This is a minibinder set against a Type II toxin-antitoxin system RelE/ParE family toxin from Verrucomicrobiota.

Target: MADRHPYEPVLSSKSAAFLVAISKSRQRRLIGLLYQLADNPSQIGDYSGPDDSGREVQFILVRDLLIAFWADHAVRELRIVDIEEI

Starting design: SMLEVLKELRKRSLDTKEEVIKVMEELAVVLYEMAPIAPMFGILADLLEELIEKDKKGEFDEEDFKKSQRILRKIIKLAIKVAEDVQRRAQ

The predicted pose of the binder on its target:
Amino acid sequence: MADRHPYEPVLSSKSAAFLVAISKSRQRRLIGLLYQLADNPSQIGDYSGPDDSGREVQFILVRDLLIAFWADHAVRELRIVDIEEI
Amino acid sequence: SMLEVLKELRKRSLDTKEEVIKVMEELAVVLYEMAPIAPMFGILADLLEELIEKDKKGEFDEEDFKKSQRILRKIIKLAIKVAEDVQRRAQ
């Protein structure tokens, strides 16, 4: 099964609020990026380490956005924990 | 240590431009030292240097000030988290 079921990006409430607050042009680019990340769910970010709950989370800095995510392989979701503008 | 410096920076007041610029200058040094741990810290240090340069040119406005207050808290928090994670892993 070389082409597994695609992962779906799933936004936390905080991340969803960030997404709806930015311009439509930035929304389109961010949505594209989130699906791009979901296409490679096991990727290692710029840094990985535990969040407040002890879960290993990947951090990736893309331009002015710091995106925190982890892959939930059991349900094939890429969980977007946080998106912050730096 | 990097962690001691970062925790001191976290306590700093960010109420004035002078305070913000001073914290950015000191933080950028620590972030460059952290770049071998995670390259994103080099990028974040560069961001701070850009803001410091705007101040030197007299171009640091109220929006830059508010942005700096916000991002400094975020960057310091992240840097402390990473420094503590690294310290724990070295045991």

The structures and the changes in binding described here are all computed; none has been measured.

## Ile71 to leucine

Does I71L, on the binder's helix 4, bring about stronger binding than that of the running best, which for now is the starting design? No, the prediction is that binding weakens.

Ile71 packs against the target's Ile86, near the end of the target chain, and Leu71 packs against the same residue. The two side chains are equally greasy and equal in size, differing only in where they branch. A fair inference is that the shape of the isoleucine suits this spot better, though the contacts themselves don't show why. The starting design remains the running best.

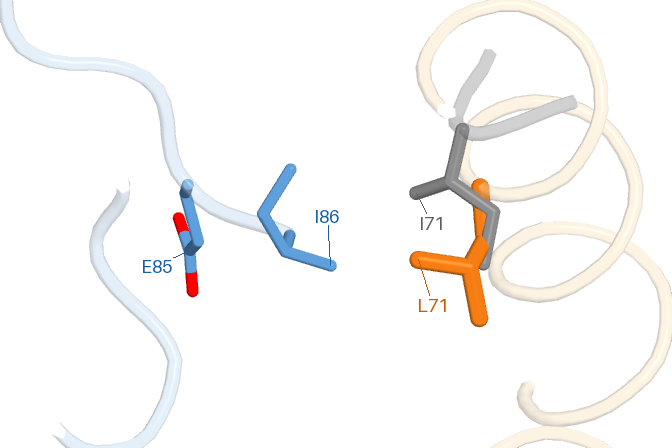
Close-up of I71L beside the target's Glu85 and Ile86, with the old side chain in gray, the new one in orange and the target's residues in blue. Only one of the repeated predictions is pictured each time, with dashes for its possible hydrogen bonds; the description keeps to bonds found in a majority of the models.

## Leu44 to lysine

Does L44K, on helix 3, make the binder–target association less stable? Yes, the association is predicted to become less stable.

In the running best, Leu44 rests on the target's Leu61, one greasy side chain against another. Lys44 finds no lasting partner on the target, and the whole binder settles into a shifted pose. Binder residues Ala38, Met40 and Ile43 lose contacts with the target's Tyr47 or Leu61, while Lys81 picks up packing on the target's Leu66. The likely reason is that a charged lysine is a poor substitute for leucine against a hydrophobic surface. Leu44 stays.

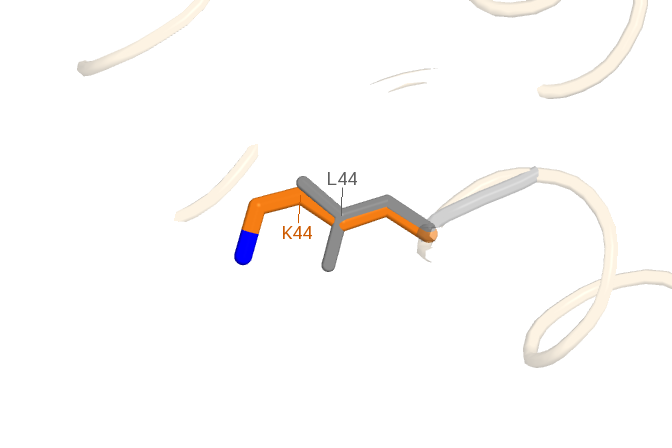
Close-up of L44K, with the old binder laid onto the new pose; no target residue is close enough to be drawn.

## Asp85 to glutamate

How would you classify the D85E mutant on helix 4: affinity-enhancing, affinity-reducing or neutral toward the target? It is predicted to be affinity-reducing.

Asp85 hydrogen-bonds to the target's Tyr47 and packs against both Tyr47 and the target's Pro50. Glu85 keeps the negative charge but touches only Pro50. Nearby, the binder's Lys81 also loses its packing on the target's Phe59. Glutamate is longer than aspartate, and that extra length probably costs the mutant its hold on Tyr47. The running best keeps Asp85.

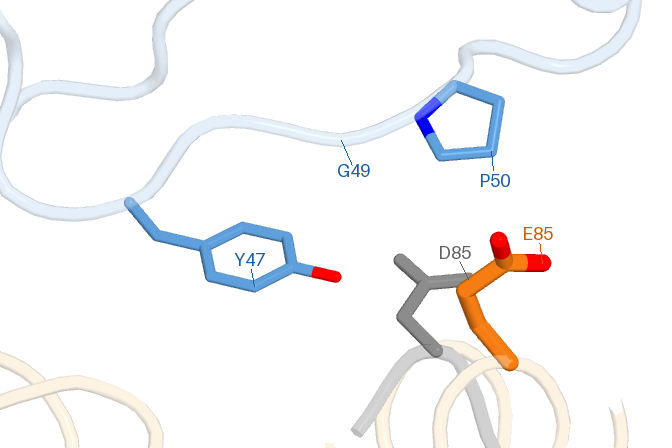
Close-up of D85E with the target's Tyr47, Gly49 and Pro50.

## Ala38 to leucine

Does A38L, in the loop just before helix 3, bring about stronger binding than that of the running best? No, binding is predicted to weaken.

Ala38 is a small residue lying against the target's Tyr47. Leu38 still lies against Tyr47, so the direct contact survives. The changes are farther off: the binder's Asp85 no longer packs on the target's Pro50, and the binder's Arg89 loses its salt bridge with the target's Glu56. Perhaps the bulkier leucine crowds this spot and disturbs its surroundings. The mutation is not carried forward.

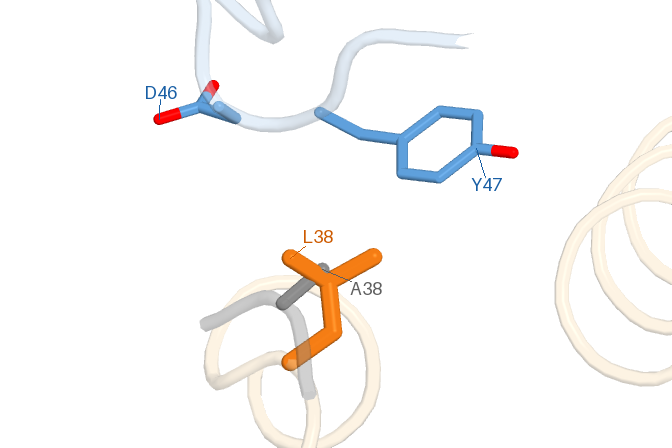
Close-up of A38L with the target's Asp46 and Tyr47.

## Leu78 to alanine

Does L78A, in the middle of helix 4, make the association less stable? Yes, and the predicted loss is large.

Leu78 packs against the target's Leu66. For the alanine mutant, the model cannot settle on a trustworthy placement of the binder, so there are no new contacts to interpret. Alanine is much smaller than leucine, and it probably leaves too little hydrophobic surface here to help hold the binder in place. Leu78 stays in the running best.

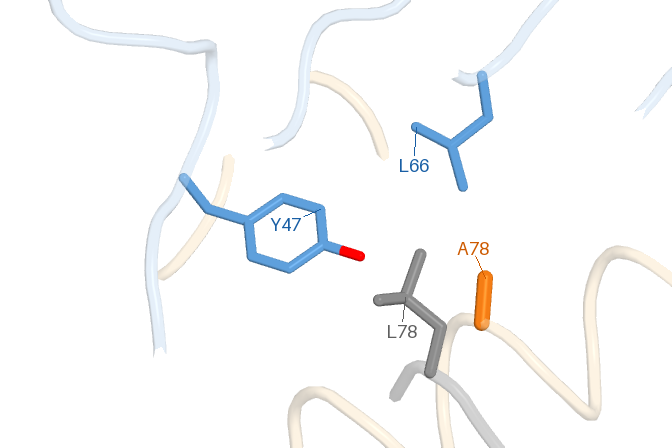
Close-up of L78A with the target's Tyr47 and Leu66.

## Leu78 to methionine

At the same position, is L78M affinity-enhancing, affinity-reducing or neutral? The prediction is affinity-reducing.

This one is worth a pause. Leu78 packs on the target's Leu66, whereas Met78 reaches both Leu66 and the target's Phe59. Elsewhere, the binder's Ile37 gains packing on the target's Tyr47, and its Asp85 loses packing on the target's Pro50. On contacts alone the mutant looks no poorer, so they don't explain the result. Leu78 remains for now.

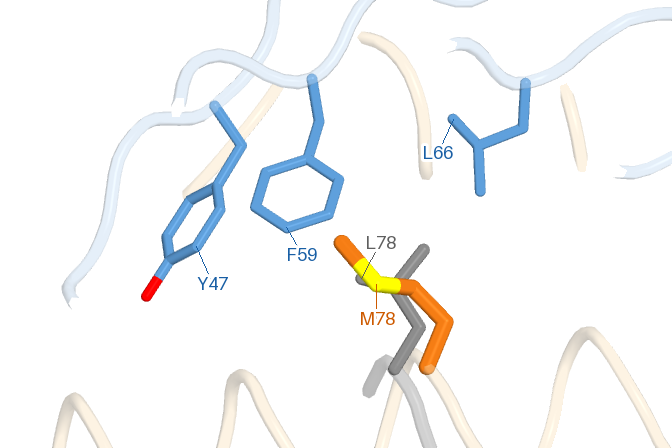
Close-up of L78M with the target's Tyr47, Phe59 and Leu66.

## Arg89 to leucine

Does R89L, near the end of helix 4, bring about stronger binding than that of the running best? Yes, stronger binding is predicted.

Arg89 forms a salt bridge with the target's Glu56 and a hydrogen bond to the backbone of the target's Ser48. Leu89 has neither, nor any other lasting contact with the target. Meanwhile, the binder's Ile37 now packs on the target's Tyr47, its Asp85 gives up packing on the target's Pro50, and its Lys77 comes close to the target's Lys14, a pairing of like charges. These contacts don't clearly explain the gain. R89L is carried forward, and this mutant becomes the running best.

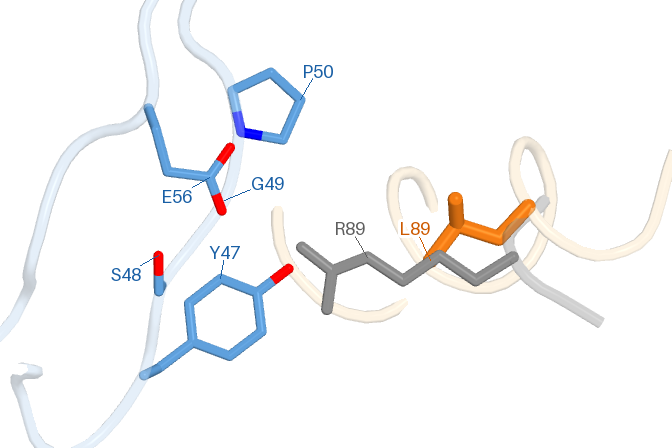
Close-up of R89L with the target's Tyr47, Ser48, Gly49, Pro50 and Glu56.

## Leu78 to phenylalanine

Does L78F make the association less stable? No, it is predicted to become more stable.

In the new running best, Leu78 already packs on the target's Phe59 and Leu66. Phe78 keeps those partners and adds the target's Tyr47. There are losses too: the binder's Met40 no longer packs on Tyr47, nor its Lys74 on the target's Ile86. The larger, aromatic side chain probably suits a patch that contains both a tyrosine and a phenylalanine. L78F joins R89L in the running best.

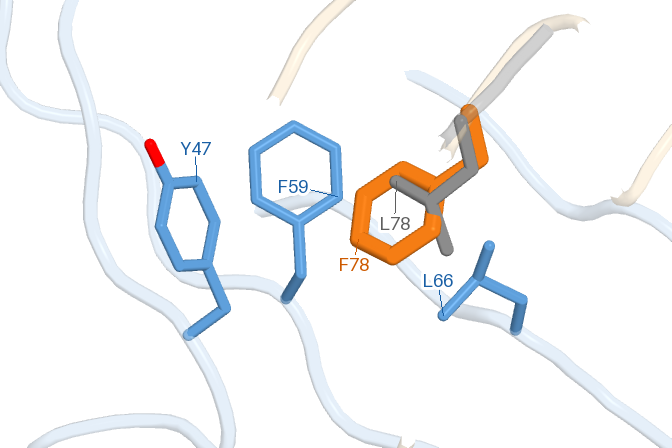
Close-up of L78F with the target's Tyr47, Phe59 and Leu66.

## Lys81 to methionine

Is K81M, one helical turn or so beyond Phe78, affinity-enhancing, affinity-reducing or neutral? It is predicted to be affinity-reducing.

Lys81 does two jobs: it packs on the target's Phe59 and hydrogen-bonds to the backbone of the target's Pro50. Met81 holds on to Phe59 and gains packing on the target's Tyr47, but the hydrogen bond disappears. Methionine has no charged group to replace it, and the added packing apparently doesn't make up the difference. Lys81 stays.

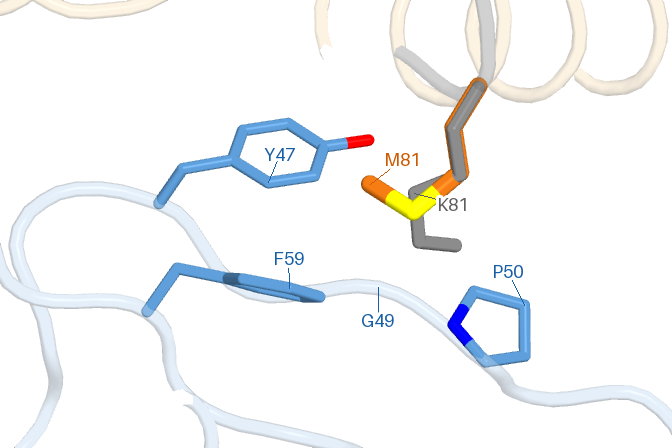
Close-up of K81M with the target's Tyr47, Gly49, Pro50 and Phe59.

## Ile37 to arginine

Does I37R, at the end of helix 2, bring about stronger binding than that of the running best? No, binding is predicted to weaken greatly.

Ile37 packs on the target's Tyr47, a contact this binder has held since R89L came in. Arg37 has no lasting contact with the target at all. The likely reason is that a long, charged side chain cannot stand in for a compact, greasy one beside the tyrosine. The running best keeps Ile37.

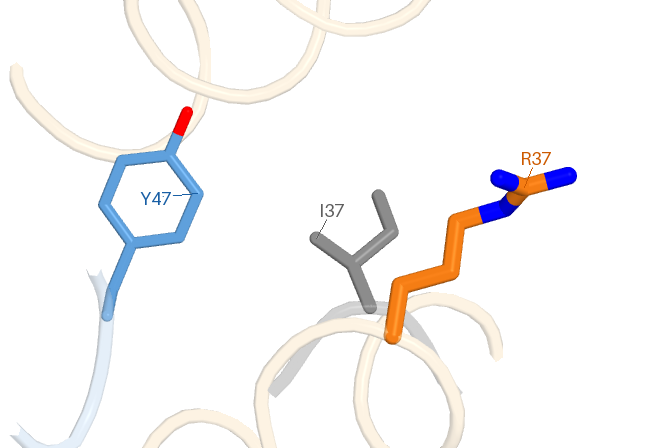
Close-up of I37R with the target's Tyr47.

## Val86 to glutamate

Does V86E, on helix 4, make the association less stable? Yes, much less stable, according to the prediction.

Neither Val86 nor Glu86 has a lasting contact with the target, so any effect must be indirect. The binder's Lys77 gains a salt bridge with the target's Glu84. Against that, Ile37 loses its packing on the target's Tyr47, Arg70 its hydrogen bond to the backbone of the target's Glu85, and Lys74 its packing on the target's Glu84. These losses fit a weaker interface, but why a change at this position causes them is not clear. Val86 stays.

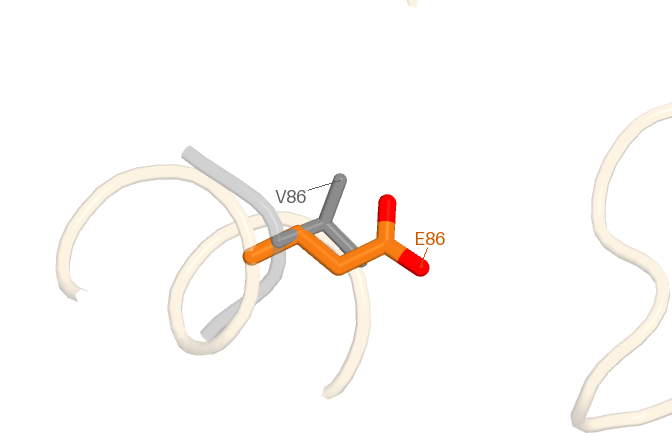
Close-up of V86E; no target residue is close enough to be drawn.

## Lys74 to histidine

Is K74H, on helix 4, affinity-enhancing, affinity-reducing or neutral? It is predicted to be strongly affinity-reducing.

Lys74 faces the acidic end of the target. It packs on the target's Glu84, forms a salt bridge with it, and hydrogen-bonds to the backbone of the target's Glu85. With His74, the model gives no binding pose that can be relied on, so the new contacts stay unknown. Histidine is shorter than lysine and usually carries little positive charge at neutral pH, which probably makes it a weak partner for a glutamate. Lys74 is kept.

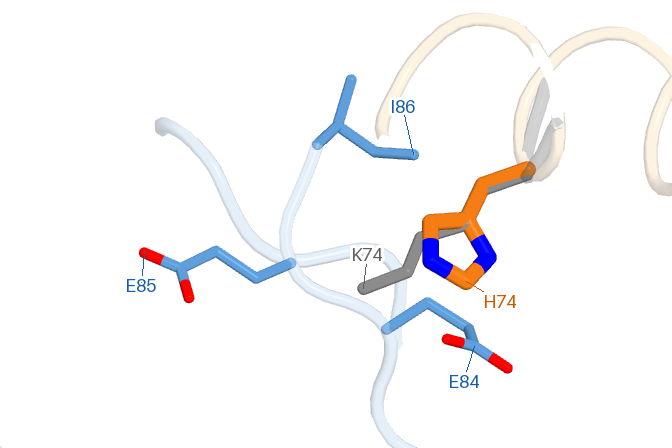
Close-up of K74H, with the mutant laid onto the earlier design's pose, beside the target's Glu84, Glu85 and Ile86.

## Phe78 to methionine

Does F78M bring about stronger binding than that of the running best? No, binding is predicted to weaken greatly.

Phe78 packs on the target's Tyr47, Phe59 and Leu66, and Met78 packs on exactly the same residues. The list of partners therefore cannot tell the two apart. What methionine lacks is the aromatic ring, and that may be what matters against Tyr47 and Phe59. Phe78 stays.

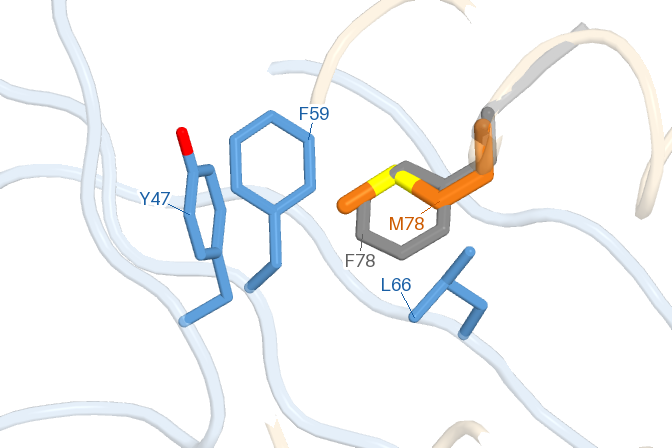
Close-up of F78M with the target's Tyr47, Phe59 and Leu66.

## Glu84 to lysine

Does E84K, a change to the binder's own Glu84 on helix 4, make the association less stable? No, its predicted stability is about the same.

The mutation reverses a charge, yet neither side chain has a lasting contact with the target. That is probably why so drastic a swap matters so little here. With no gain to carry forward, the running best keeps Glu84.

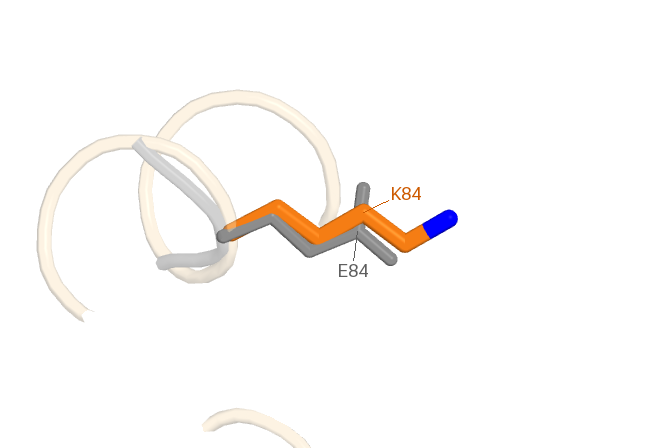
Close-up of E84K; no target residue is close enough to be drawn.

## Asp85 to arginine

Is D85R affinity-enhancing, affinity-reducing or neutral? It is predicted to be strongly affinity-reducing.

Asp85 hydrogen-bonds to the target's Tyr47 and packs on it. Arg85, longer and of opposite charge, packs instead on the target's Gly49 and Pro50. The binder's Lys81 also loses its hydrogen bond to the backbone of Pro50 and its packing on the target's Phe59. Lys77 does move away from the like charge of the target's Lys14, but that relief evidently isn't enough. As with glutamate, the larger side chain probably fails to keep aspartate's place at Tyr47. Asp85 stays.

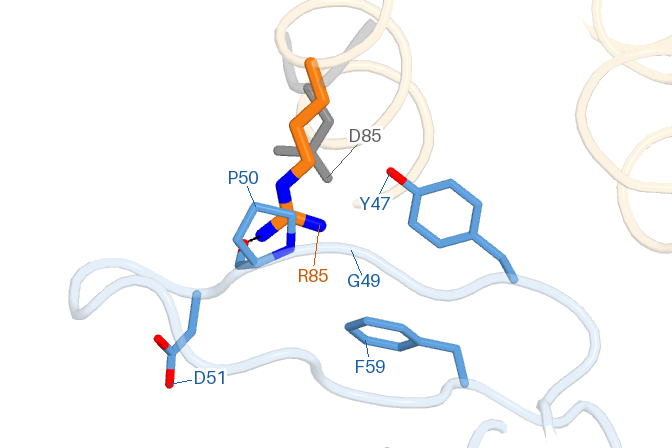
Close-up of D85R with the target's Tyr47, Gly49, Pro50, Asp51 and Phe59.

## Phe78 to tyrosine

Does F78Y, which keeps the ring and adds a hydroxyl, bring about stronger binding than that of the running best? No, binding is predicted to weaken greatly.

Tyr78 still packs on the target's Phe59 and Leu66. It adds packing on the target's Glu84 and a hydrogen bond to the target's Asp82, but loses the target's Tyr47, as does the binder's Ile37. Lys74 gains packing on the target's Ile86, and Lys77 a salt bridge with Glu84. The polar hydroxyl is probably unwelcome in this greasy patch, even with a hydrogen bond in return. Phe78 stays.

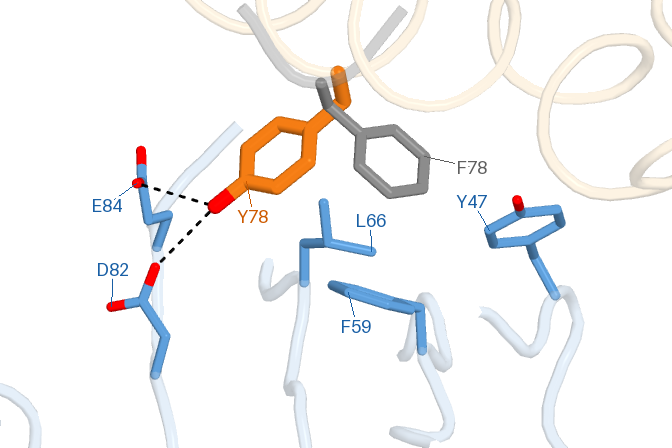
Close-up of F78Y with the target's Tyr47, Phe59, Leu66, Asp82 and Glu84.

## Ala38 to leucine, on the newer background

Does A38L make the association less stable now that Phe78 and Leu89 are in place? Yes, much less stable, by prediction.

Leu38 again packs on the target's Tyr47, just as Ala38 does. This time the binder's Ile37, right next door, loses its own packing on Tyr47. As before, the extra bulk is the likely problem. Ala38 stays.

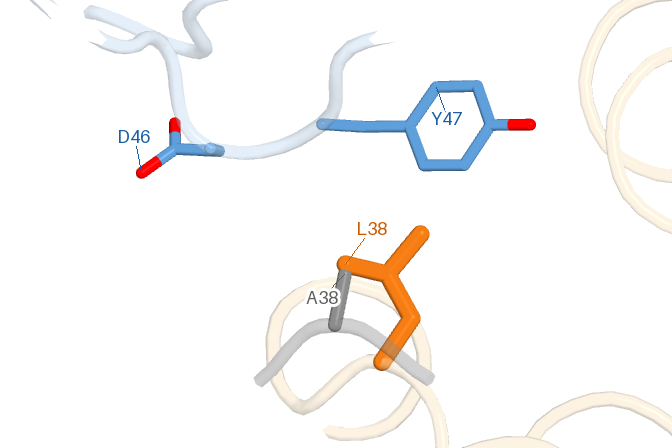
Close-up of A38L with the target's Asp46 and Tyr47.

## Met40 to lysine

Is M40K, at the start of helix 3, affinity-enhancing, affinity-reducing or neutral? It is predicted to be strongly affinity-reducing.

Met40 packs on the target's Asp46 and Leu61. Lys40 looks attractive on paper: it packs on Asp46, forms a salt bridge with it, and hydrogen-bonds to the backbone of Leu61. But the pose shifts. Phe78 gains packing on Leu61, while Ile37 loses the target's Tyr47, Ile43 loses Leu61, and Arg70 loses its hydrogen bond to the backbone of the target's Glu85. The new polar contacts probably don't repay the greasy packing given up. Met40 stays.

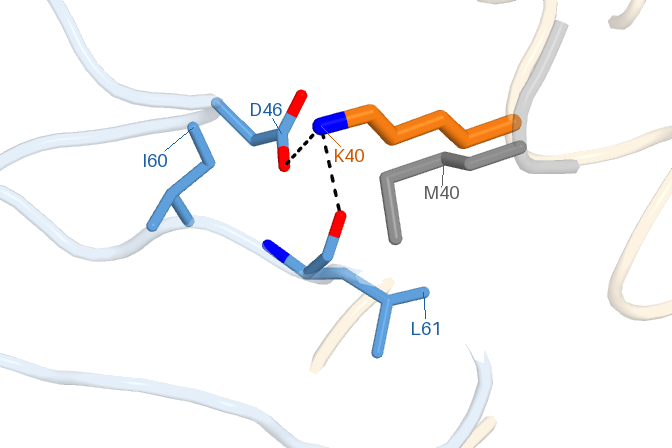
Close-up of M40K, with the old binder laid onto the new pose, beside the target's Asp46, Ile60 and Leu61.

## The overall best

The overall best is the starting design with R89L and L78F, and it is predicted to bind far better than the start.

Final design: SMLEVLKELRKRSLDTKEEVIKVMEELAVVLYEMAPIAPMFGILADLLEELIEKDKKGEFDEEDFKKSQRILRKIIKFAIKVAEDVQRLAQ

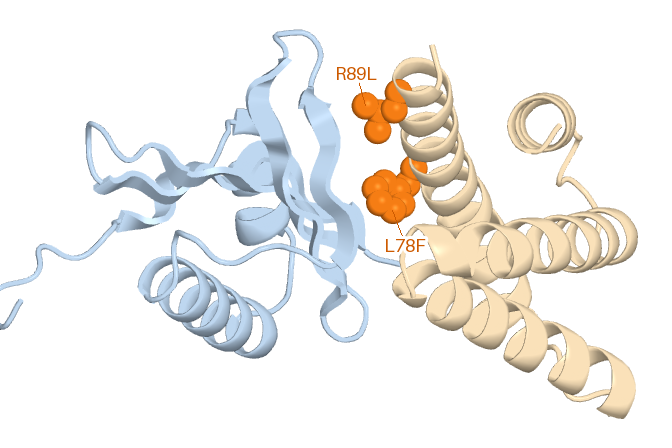
The whole final complex, with the target in pale blue, the binder in pale orange, and the side chains that differ from the start as orange spheres.

## What this target wants from a binder

The predictions favor a greasy core with a few well-placed polar contacts around it. Position 78 is central: phenylalanine does best against the target's Tyr47, Phe59 and Leu66, while leucine, methionine, alanine and tyrosine all fall short. Around it, the predictions favor Ile37 beside Tyr47, and Met40 and Leu44 against Leu61, with a charged side chain costly at each. Position 38 favors a small alanine over leucine, and position 71 favors isoleucine over leucine against the target's Ile86.

The polar positions are just as particular. Lys74 suits the target's Glu84 and the backbone of its Glu85, Lys81 suits the backbone of Pro50, and Asp85 suits Tyr47, where glutamate and arginine both do worse.

Some lessons remain open. Leucine is favored over arginine at position 89, and valine over glutamate at 86, but the contacts don't say why. Position 84 tolerates either charge. Ile43, Arg70, Ile75 and Val82 also touch the target, but they were never varied, so their importance is untested.

What to avoid, then, is charge in the greasy patch, extra bulk beside Tyr47 at position 38, and trust in a new salt bridge or hydrogen bond that costs the packing around it.